Mutating a minibinder against the ribonuclease P protein component

The surface this binder covers, on the ribonuclease P protein component from Peptoniphilus, spans helix, strand and loop, with aromatic and aliphatic side chains lying among lysines. The binder is a helical miniprotein of 66 residues.

Target sequence: MDRDCFIRKNSEYQKVYKAKKISSCRYITLFTKKNNLNIARAGFTTTKKIGNACKRNFVRRRFKAIYRDLYPLIYKGYDYVFVAKKDAVDCDFKDLKKDFLNVLKRQRKVKN

Starting binder: GRREETREVKRLVRELGATHLSDEDIELLVRFVAAVNKDAPFEFDGDVSEAVAEVRALAFMRWQAQ

Co-folded model of the target and the binder:
Amino acid sequence: MDRDCFIRKNSEYQKVYKAKKISSCRYITLFTKKNNLNIARAGFTTTKKIGNACKRNFVRRRFKAIYRDLYPLIYKGYDYVFVAKKDAVDCDFKDLKKDFLNVLKRQRKVKN
Amino acid sequence: GRREETREVKRLVRELGATHLSDEDIELLVRFVAAVNKDAPFEFDGDVSEAVAEVRALAFMRWQAQ
């Protein structure tokens, strides 16, 4: 996965939060904003309510792994910000991945 | 009925200098804030105005920072 496929700056996250469409499931809220690139970029964040830095980093690493797995199926040309909800920290990996797909499907961002 | 969420939404609207929000826009924002506060799923599938989207973004970022 190219490093260019990840959103790193807070200012870019803030632009995506102004998206007109959002979706939310049990574990994940997704904001999506069109970009002018030939790639899909993703940012991963949490609330402080999830827990300490260790727990927040754990959830972000799981999101990144899931995104890497699903990347071929996700429409390019958008910036995606995935926000972990508090129950995501203790969620089974398979359930988290299902929710990840669900928030994308609600915005019609999964191919086929 | 949602007095606290309504006060928060009106405060955010004033802070951003947002104007010409309809009663329906305010009600939508109140429902959003309530759902976010309860960590509940929510369904806002329709397009919203830029003003509504900006108030919603600020509300979410404030909640996230708590």

Every verdict on binding comes from a predicted interface, so structures and outcomes alike are computed, not measured. Each mutant is made from and compared with the reference, the best design so far. Mutated positions always belong to the binder.

Q: Rate D to E at position 45 with Q to M at position 64: helps, hurts, or neutral?

A: Helps, by prediction. In binder helix 3, Q64 hydrogen-bonds to target Y17 and the backbone of target T46, whereas methionine rests against target Y17 and T47. Loop position 45 gives up a glancing contact with target K21, and binder P41 gains one with target C25. A flexible nonpolar chain plausibly suits the tyrosine ring, though neither mutation is tested alone. Both are carried forward.

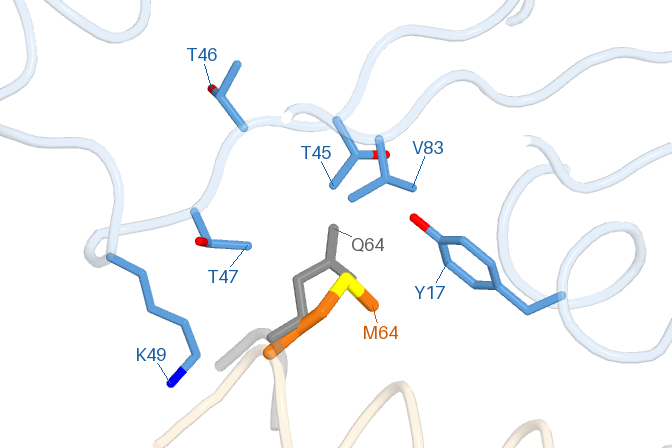
Q to M at position 64 near target Y17, T46 and T47, with the old side chain gray, the new one orange and target residues blue. Dashes in these pictures mark polar contacts in a single prediction; the text goes by what most predictions agree on, which may be fewer bonds.

Q: Does F to Q at position 32 with P to K at position 41 leave binding intact?

A: No, predicted binding is severely impaired. Binder F32, in helix 2, lies against target I22, and loop residue P41 against target C25. The mutant cannot be placed reliably on the target. Both mutations make nonpolar contact residues polar, and either could be responsible.

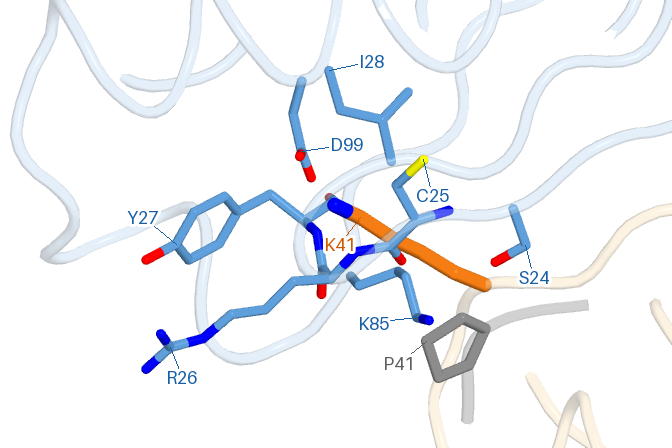
P to K at position 41, laid onto the earlier pose near target S24, C25 and R26.

Q: Does A to L at position 18 with E to D at position 27 weaken the interaction?

A: No, the modelled interaction tightens. Neither loop position 18 nor position 27 in helix 2 has a lasting target contact before or after, so contacts do not explain the gain. This mutant becomes the reference.

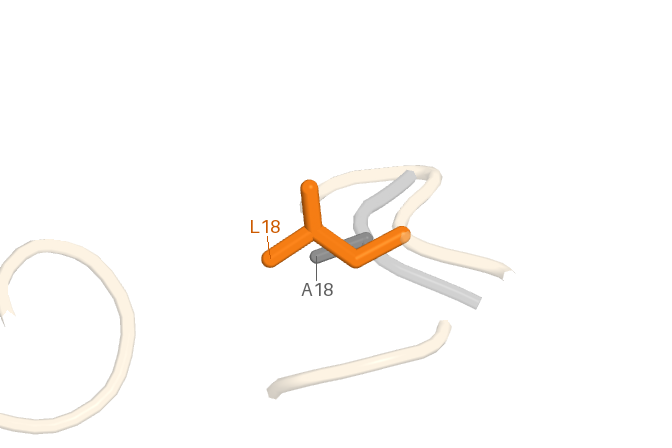
A to L at position 18, with no target residue close enough to draw.

Q: Is D to Q at position 39 a gain, a loss, or neutral for binding?

A: A predicted loss. Binder D39, in the loop after helix 2, lies against target K85, hydrogen-bonds to it through its own backbone, and also bonds to the backbone of target K86. Glutamine keeps only the K86 bond, while binder P41 and F44 lose touch with target C25 and I22, respectively. A short acidic side chain probably fits better beside these lysines.

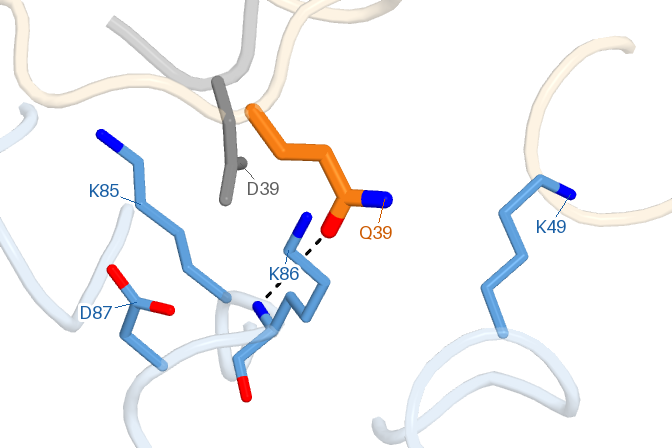
D to Q at position 39, beside target K49, K85 and K86.

Q: Would the mutant with F to I at position 42 bind less well than the reference?

A: Yes, it is expected to bind less well. Binder loop residue F42 touches target I22 and S24 and shares a backbone hydrogen bond with S24. Isoleucine retains only the packing against S24, and binder D39, P41 and E43 each lose a contact. The ring's reach and shape seem to matter beyond its being nonpolar.

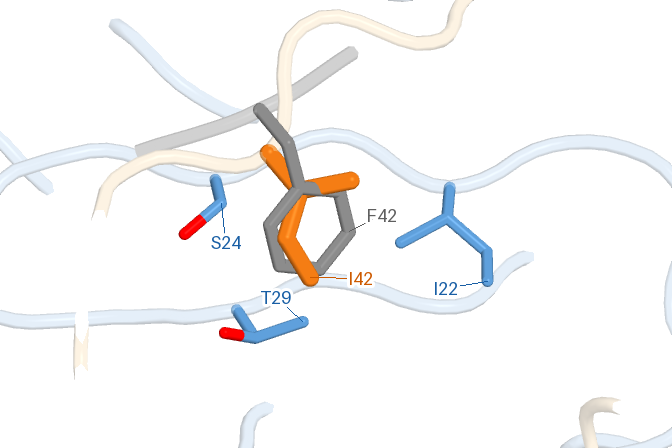
F to I at position 42, with target I22, S24 and T29.

Q: Rate F to D at position 42: helps, hurts, or neutral?

A: Hurts badly, in the model. Aspartate merely grazes target S24, giving up the backbone bond and the contact with target I22. Binder D39 also lets go of target K85, and binder W63 loses its bond to target K49. Isoleucine's milder loss suggests that nonpolar bulk does part of the ring's job.

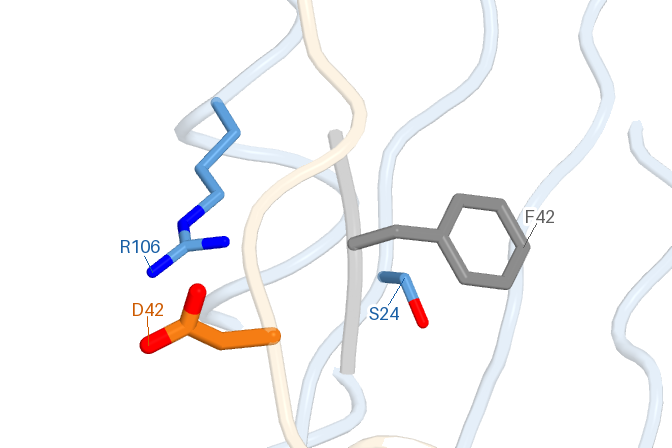
F to D at position 42 near target S24 and R106, with the old binder laid onto the new pose.

Q: Does W to K at position 63 with Q to F at position 66 leave binding intact?

A: No, computed binding falls sharply. In helix 3, binder W63 leans on target K49 and bonds to it through its backbone, while lysine finds no stable partner, perhaps because like charges repel. Terminal position 66 only brushes the target, at K49 before and K48 after. Binder D39, F42 and E43 lose contacts too. Position 63 is the likelier cause, but it is not isolated.

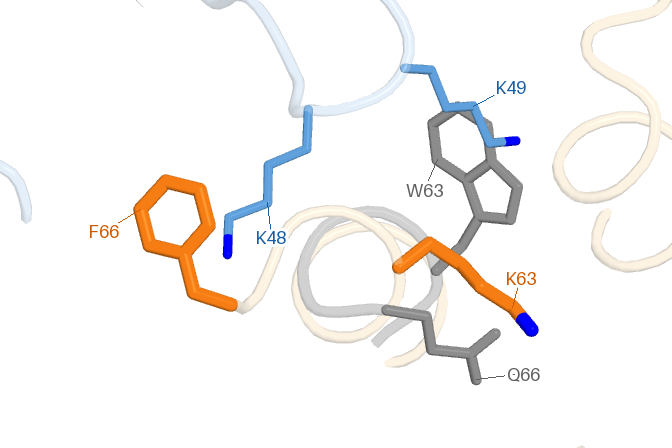
W to K at position 63 and Q to F at position 66, with target K48 and K49.

Q: Does F to R at position 60 weaken the interaction?

A: Yes, it greatly weakens the predicted interaction. Binder F60 reaches from helix 3 into a patch formed by target Y17, F31 and V83. With arginine, no convincing complex emerges, probably because burying a charge among these largely nonpolar side chains is costly.

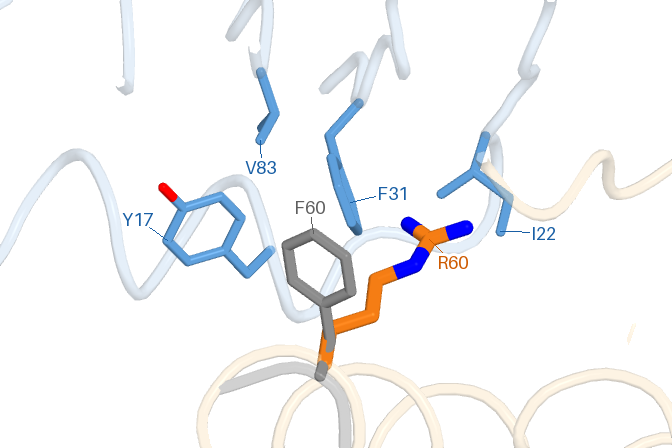
F to R at position 60, laid onto the earlier pose among target Y17, I22, F31 and V83.

Q: Is D to E at position 47 a gain, a loss, or neutral?

A: A predicted gain. Aspartate at this loop position has no persistent partner, but glutamate lies against target K20, and neighbouring binder V48 gains a backbone-to-backbone hydrogen bond with that lysine. The charge is unchanged, so the extra methylene presumably supplies useful reach. The mutation joins the reference.

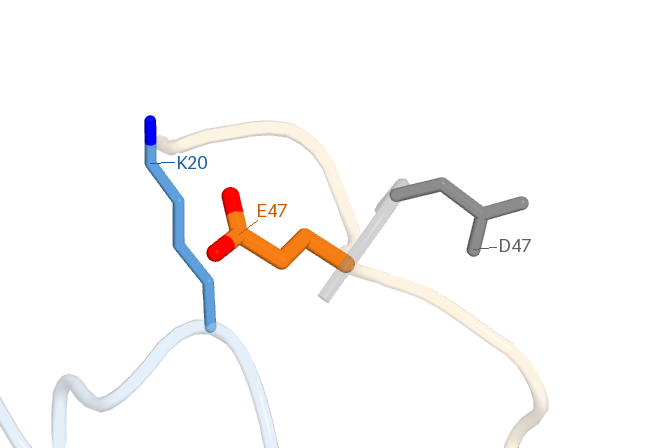
D to E at position 47, beside target K20.

Q: Would the mutant with R to A at position 56 and Q to Y at position 66 bind less well than the reference?

A: Yes, far less well, by prediction. Binder R56, in helix 3, hydrogen-bonds to the backbone of target A19 and K20 and rests on target I22, whereas binder Q66 only skims target K49. The mutant's placement is uncertain. Alanine cannot make arginine's side-chain bonds, a likely explanation, though tyrosine may contribute.

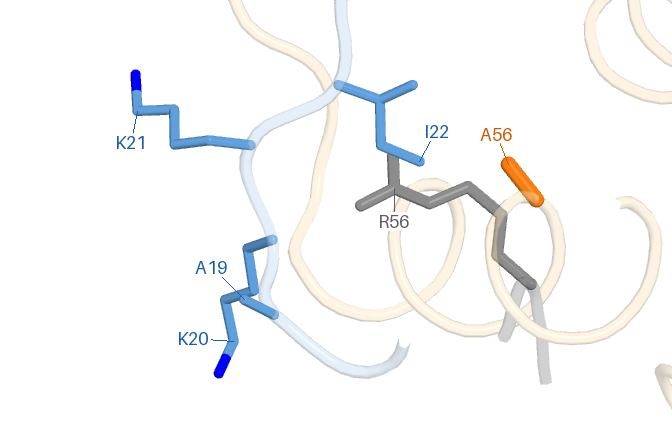
R to A at position 56, with target A19, K20 and I22.

Q: Rate F to V at position 32: helps, hurts, or neutral?

A: Neutral, as computed. Valine loses the ring's contact with target I22, and binder D39, P41 and F42 each shed some packing. In apparent compensation, binder D39 and E43 form salt bridges with target K49 and K85, respectively, and binder E45 meets target S23. The reference keeps F32.

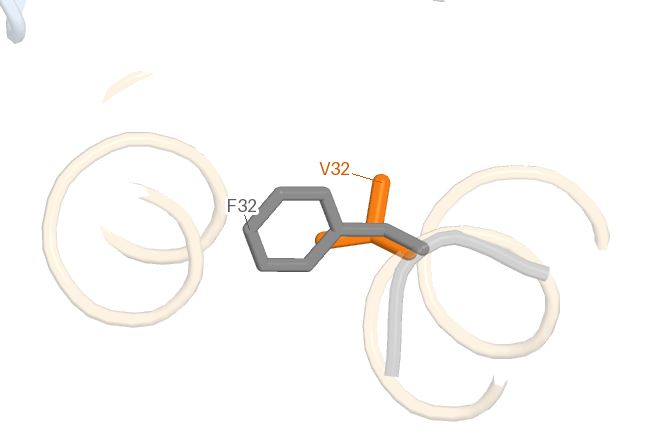
F to V at position 32, with the old binder laid onto the new pose and no target residue near enough to draw.

Q: Does E to A at position 54 with F to V at position 60 leave binding intact?

A: No, modelled binding is heavily impaired. Binder E54, in helix 3, hardly reaches target K18, while binder F60 engages target Y17, F31 and V83. No dependable arrangement is found for the mutant. Valine may be too small to cover that patch, but removing an acid near a lysine could also count.

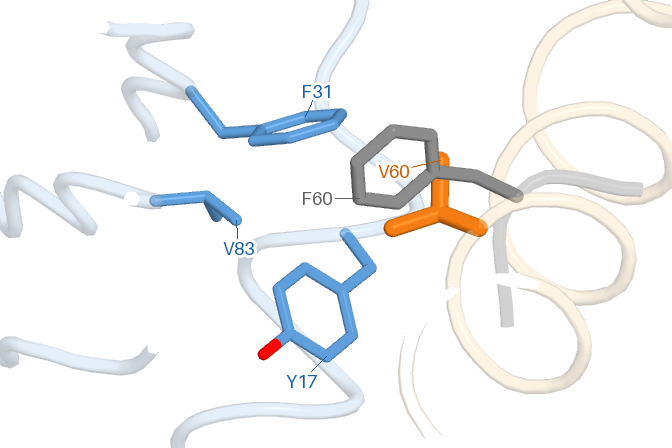
F to V at position 60, facing target Y17, F31 and V83.

Q: Does A to Y at position 53 with E to W at position 54 weaken the interaction?

A: Yes, the predicted interaction is much weaker. Binder A53, in helix 3, lightly touches the target from Y17 through K20, and binder E54 grazes target K18. With two large aromatics, the binder has no clear docking position. Crowding is plausible, though it cannot be assigned to either mutation.

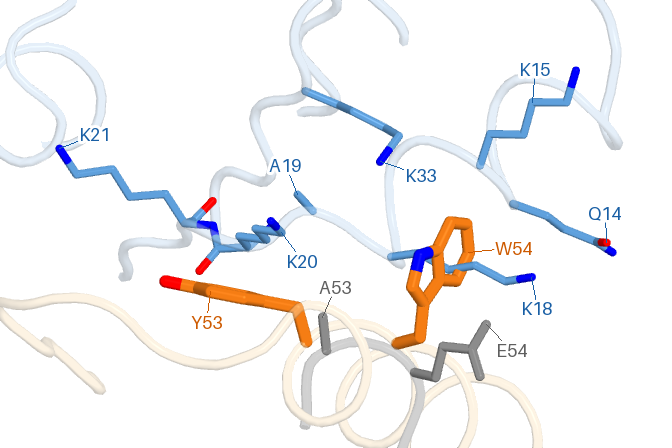
A to Y at position 53 and E to W at position 54, laid onto the earlier pose near target K18, A19 and K20.

Q: Is F to V at position 32 with M to R at position 61 a gain, a loss, or neutral?

A: A large predicted loss. Binder M61, in helix 3, touches target Q14 and Y17. Arginine keeps Q14 and adds a hydrogen bond to it, but leaves Y17, and valine again misses target I22. Although binder E54 now meets target K18, binder F42 loses its bond to target S24, and binder E43 its salt bridge with target R106. Since valine alone is neutral, arginine is the probable cause, at least in this pairing.

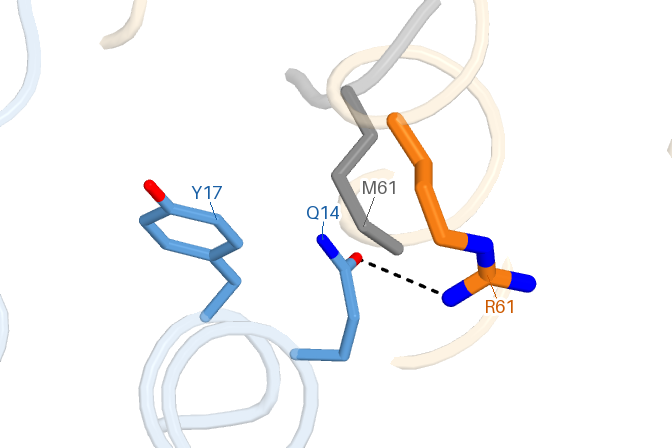
M to R at position 61, with target Q14 and Y17.

Q: Would the mutant with T to S at position 19 bind less well than the reference?

A: No, it is expected to bind about as well. Neither side chain at this loop position holds a target contact, and the swap removes just a methyl group. The reference keeps threonine.

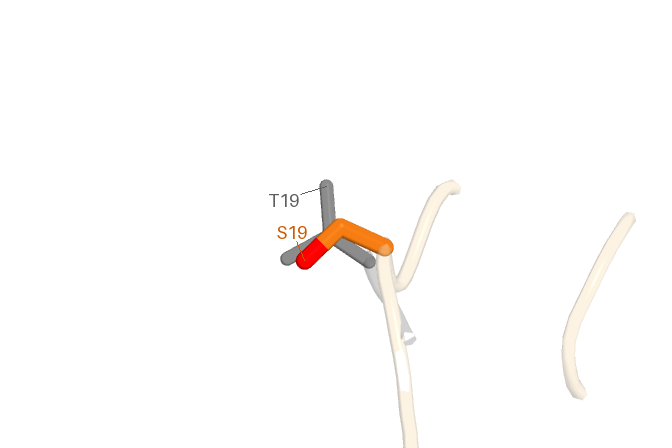
T to S at position 19, with no target residue within drawing range.

Q: Rate A to Q at position 53 with F to V at position 60: helps, hurts, or neutral?

A: Hurts greatly, by prediction. The pair adds bulk beside target K18, A19 and K20 and removes it from the patch around target F31, and no trustworthy complex results. Both mutants carrying valine at position 60 fare poorly, but neither tests it alone.

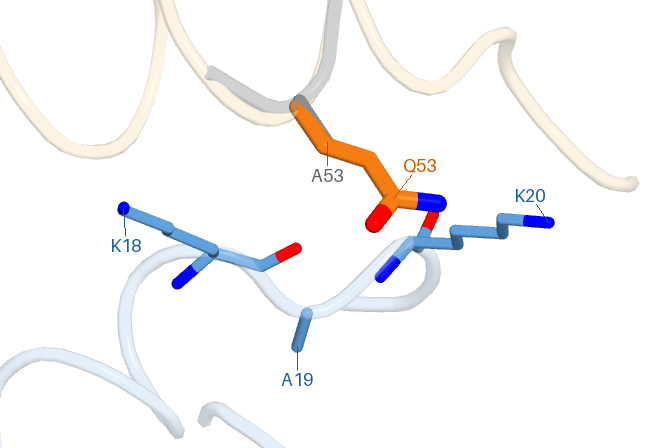
A to Q at position 53, laid onto the earlier pose beside target K18, A19 and K20.

Q: Does D to K at position 39 leave binding intact?

A: No, it strongly impairs predicted binding. Aspartate's contacts with target K85 vanish, and lysine makes no lasting replacements. The binder shifts, its F32 and F42 leaving target I22 and its P41 leaving target C25. Repulsion from the target's lysines would explain a larger loss than with uncharged glutamine.

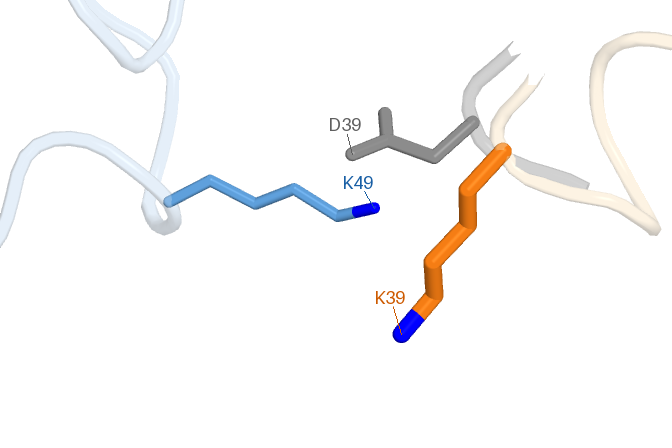
D to K at position 39 near target K49, with the old binder laid onto the new pose.

Q: Does D to Q at position 39 with E to Y at position 47 weaken the interaction?

A: Yes, the computed interaction is far weaker. Position 39 trades its contacts with target K85 for packing on target K86 and a bond to that residue's backbone. Tyrosine, like glutamate, rests against target K20. Glutamine alone is unfavorable in an earlier reference, and removing a second acid beside a lysine may deepen the loss.

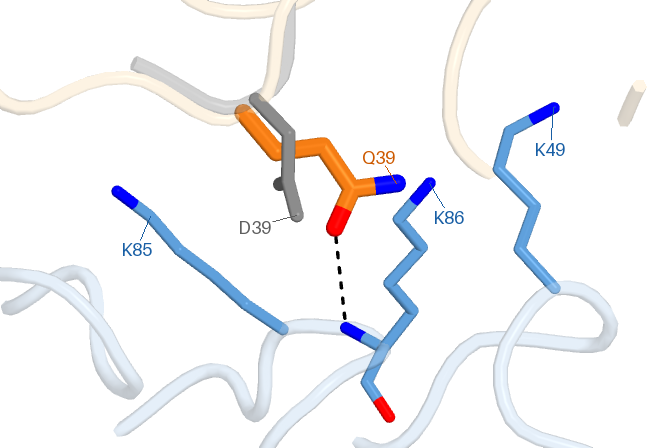
D to Q at position 39, with target K49, K85 and K86.

The best design overall is predicted to bind far better than the start. It carries A to L at position 18, E to D at position 27, D to E at positions 45 and 47, and Q to M at position 64.

Final binder: GRREETREVKRLVRELGLTHLSDEDIDLLVRFVAAVNKDAPFEFEGEVSEAVAEVRALAFMRWMAQ

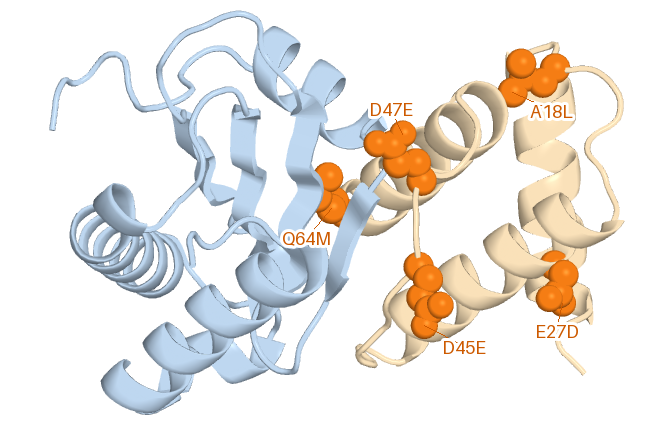
The whole final complex, with the target pale blue, the binder pale orange and side chains that differ from the start as orange spheres.

The predictions favor a binder whose helix 3 presents a largely nonpolar face: phenylalanine at 60 for target Y17, F31 and V83, and methionines at 61 and 64 around target Y17. They also favor arginine at 56 for the target's backbone, tryptophan at 63 against target K49, and a small residue at 53. Apart from position 60, these preferences rest on paired mutations.

In the binder's loop, they favor aspartate at 39 beside target K85, phenylalanine at 42 across target I22 and S24, and glutamate at 47 reaching target K20. Elsewhere, position 32 tolerates valine and position 19 serine. The models argue against placing positive charge at 39, 60, 61 or 63, shrinking the rings at 42 and 60, crowding 53 and 54, or removing the acids that face the target's lysines.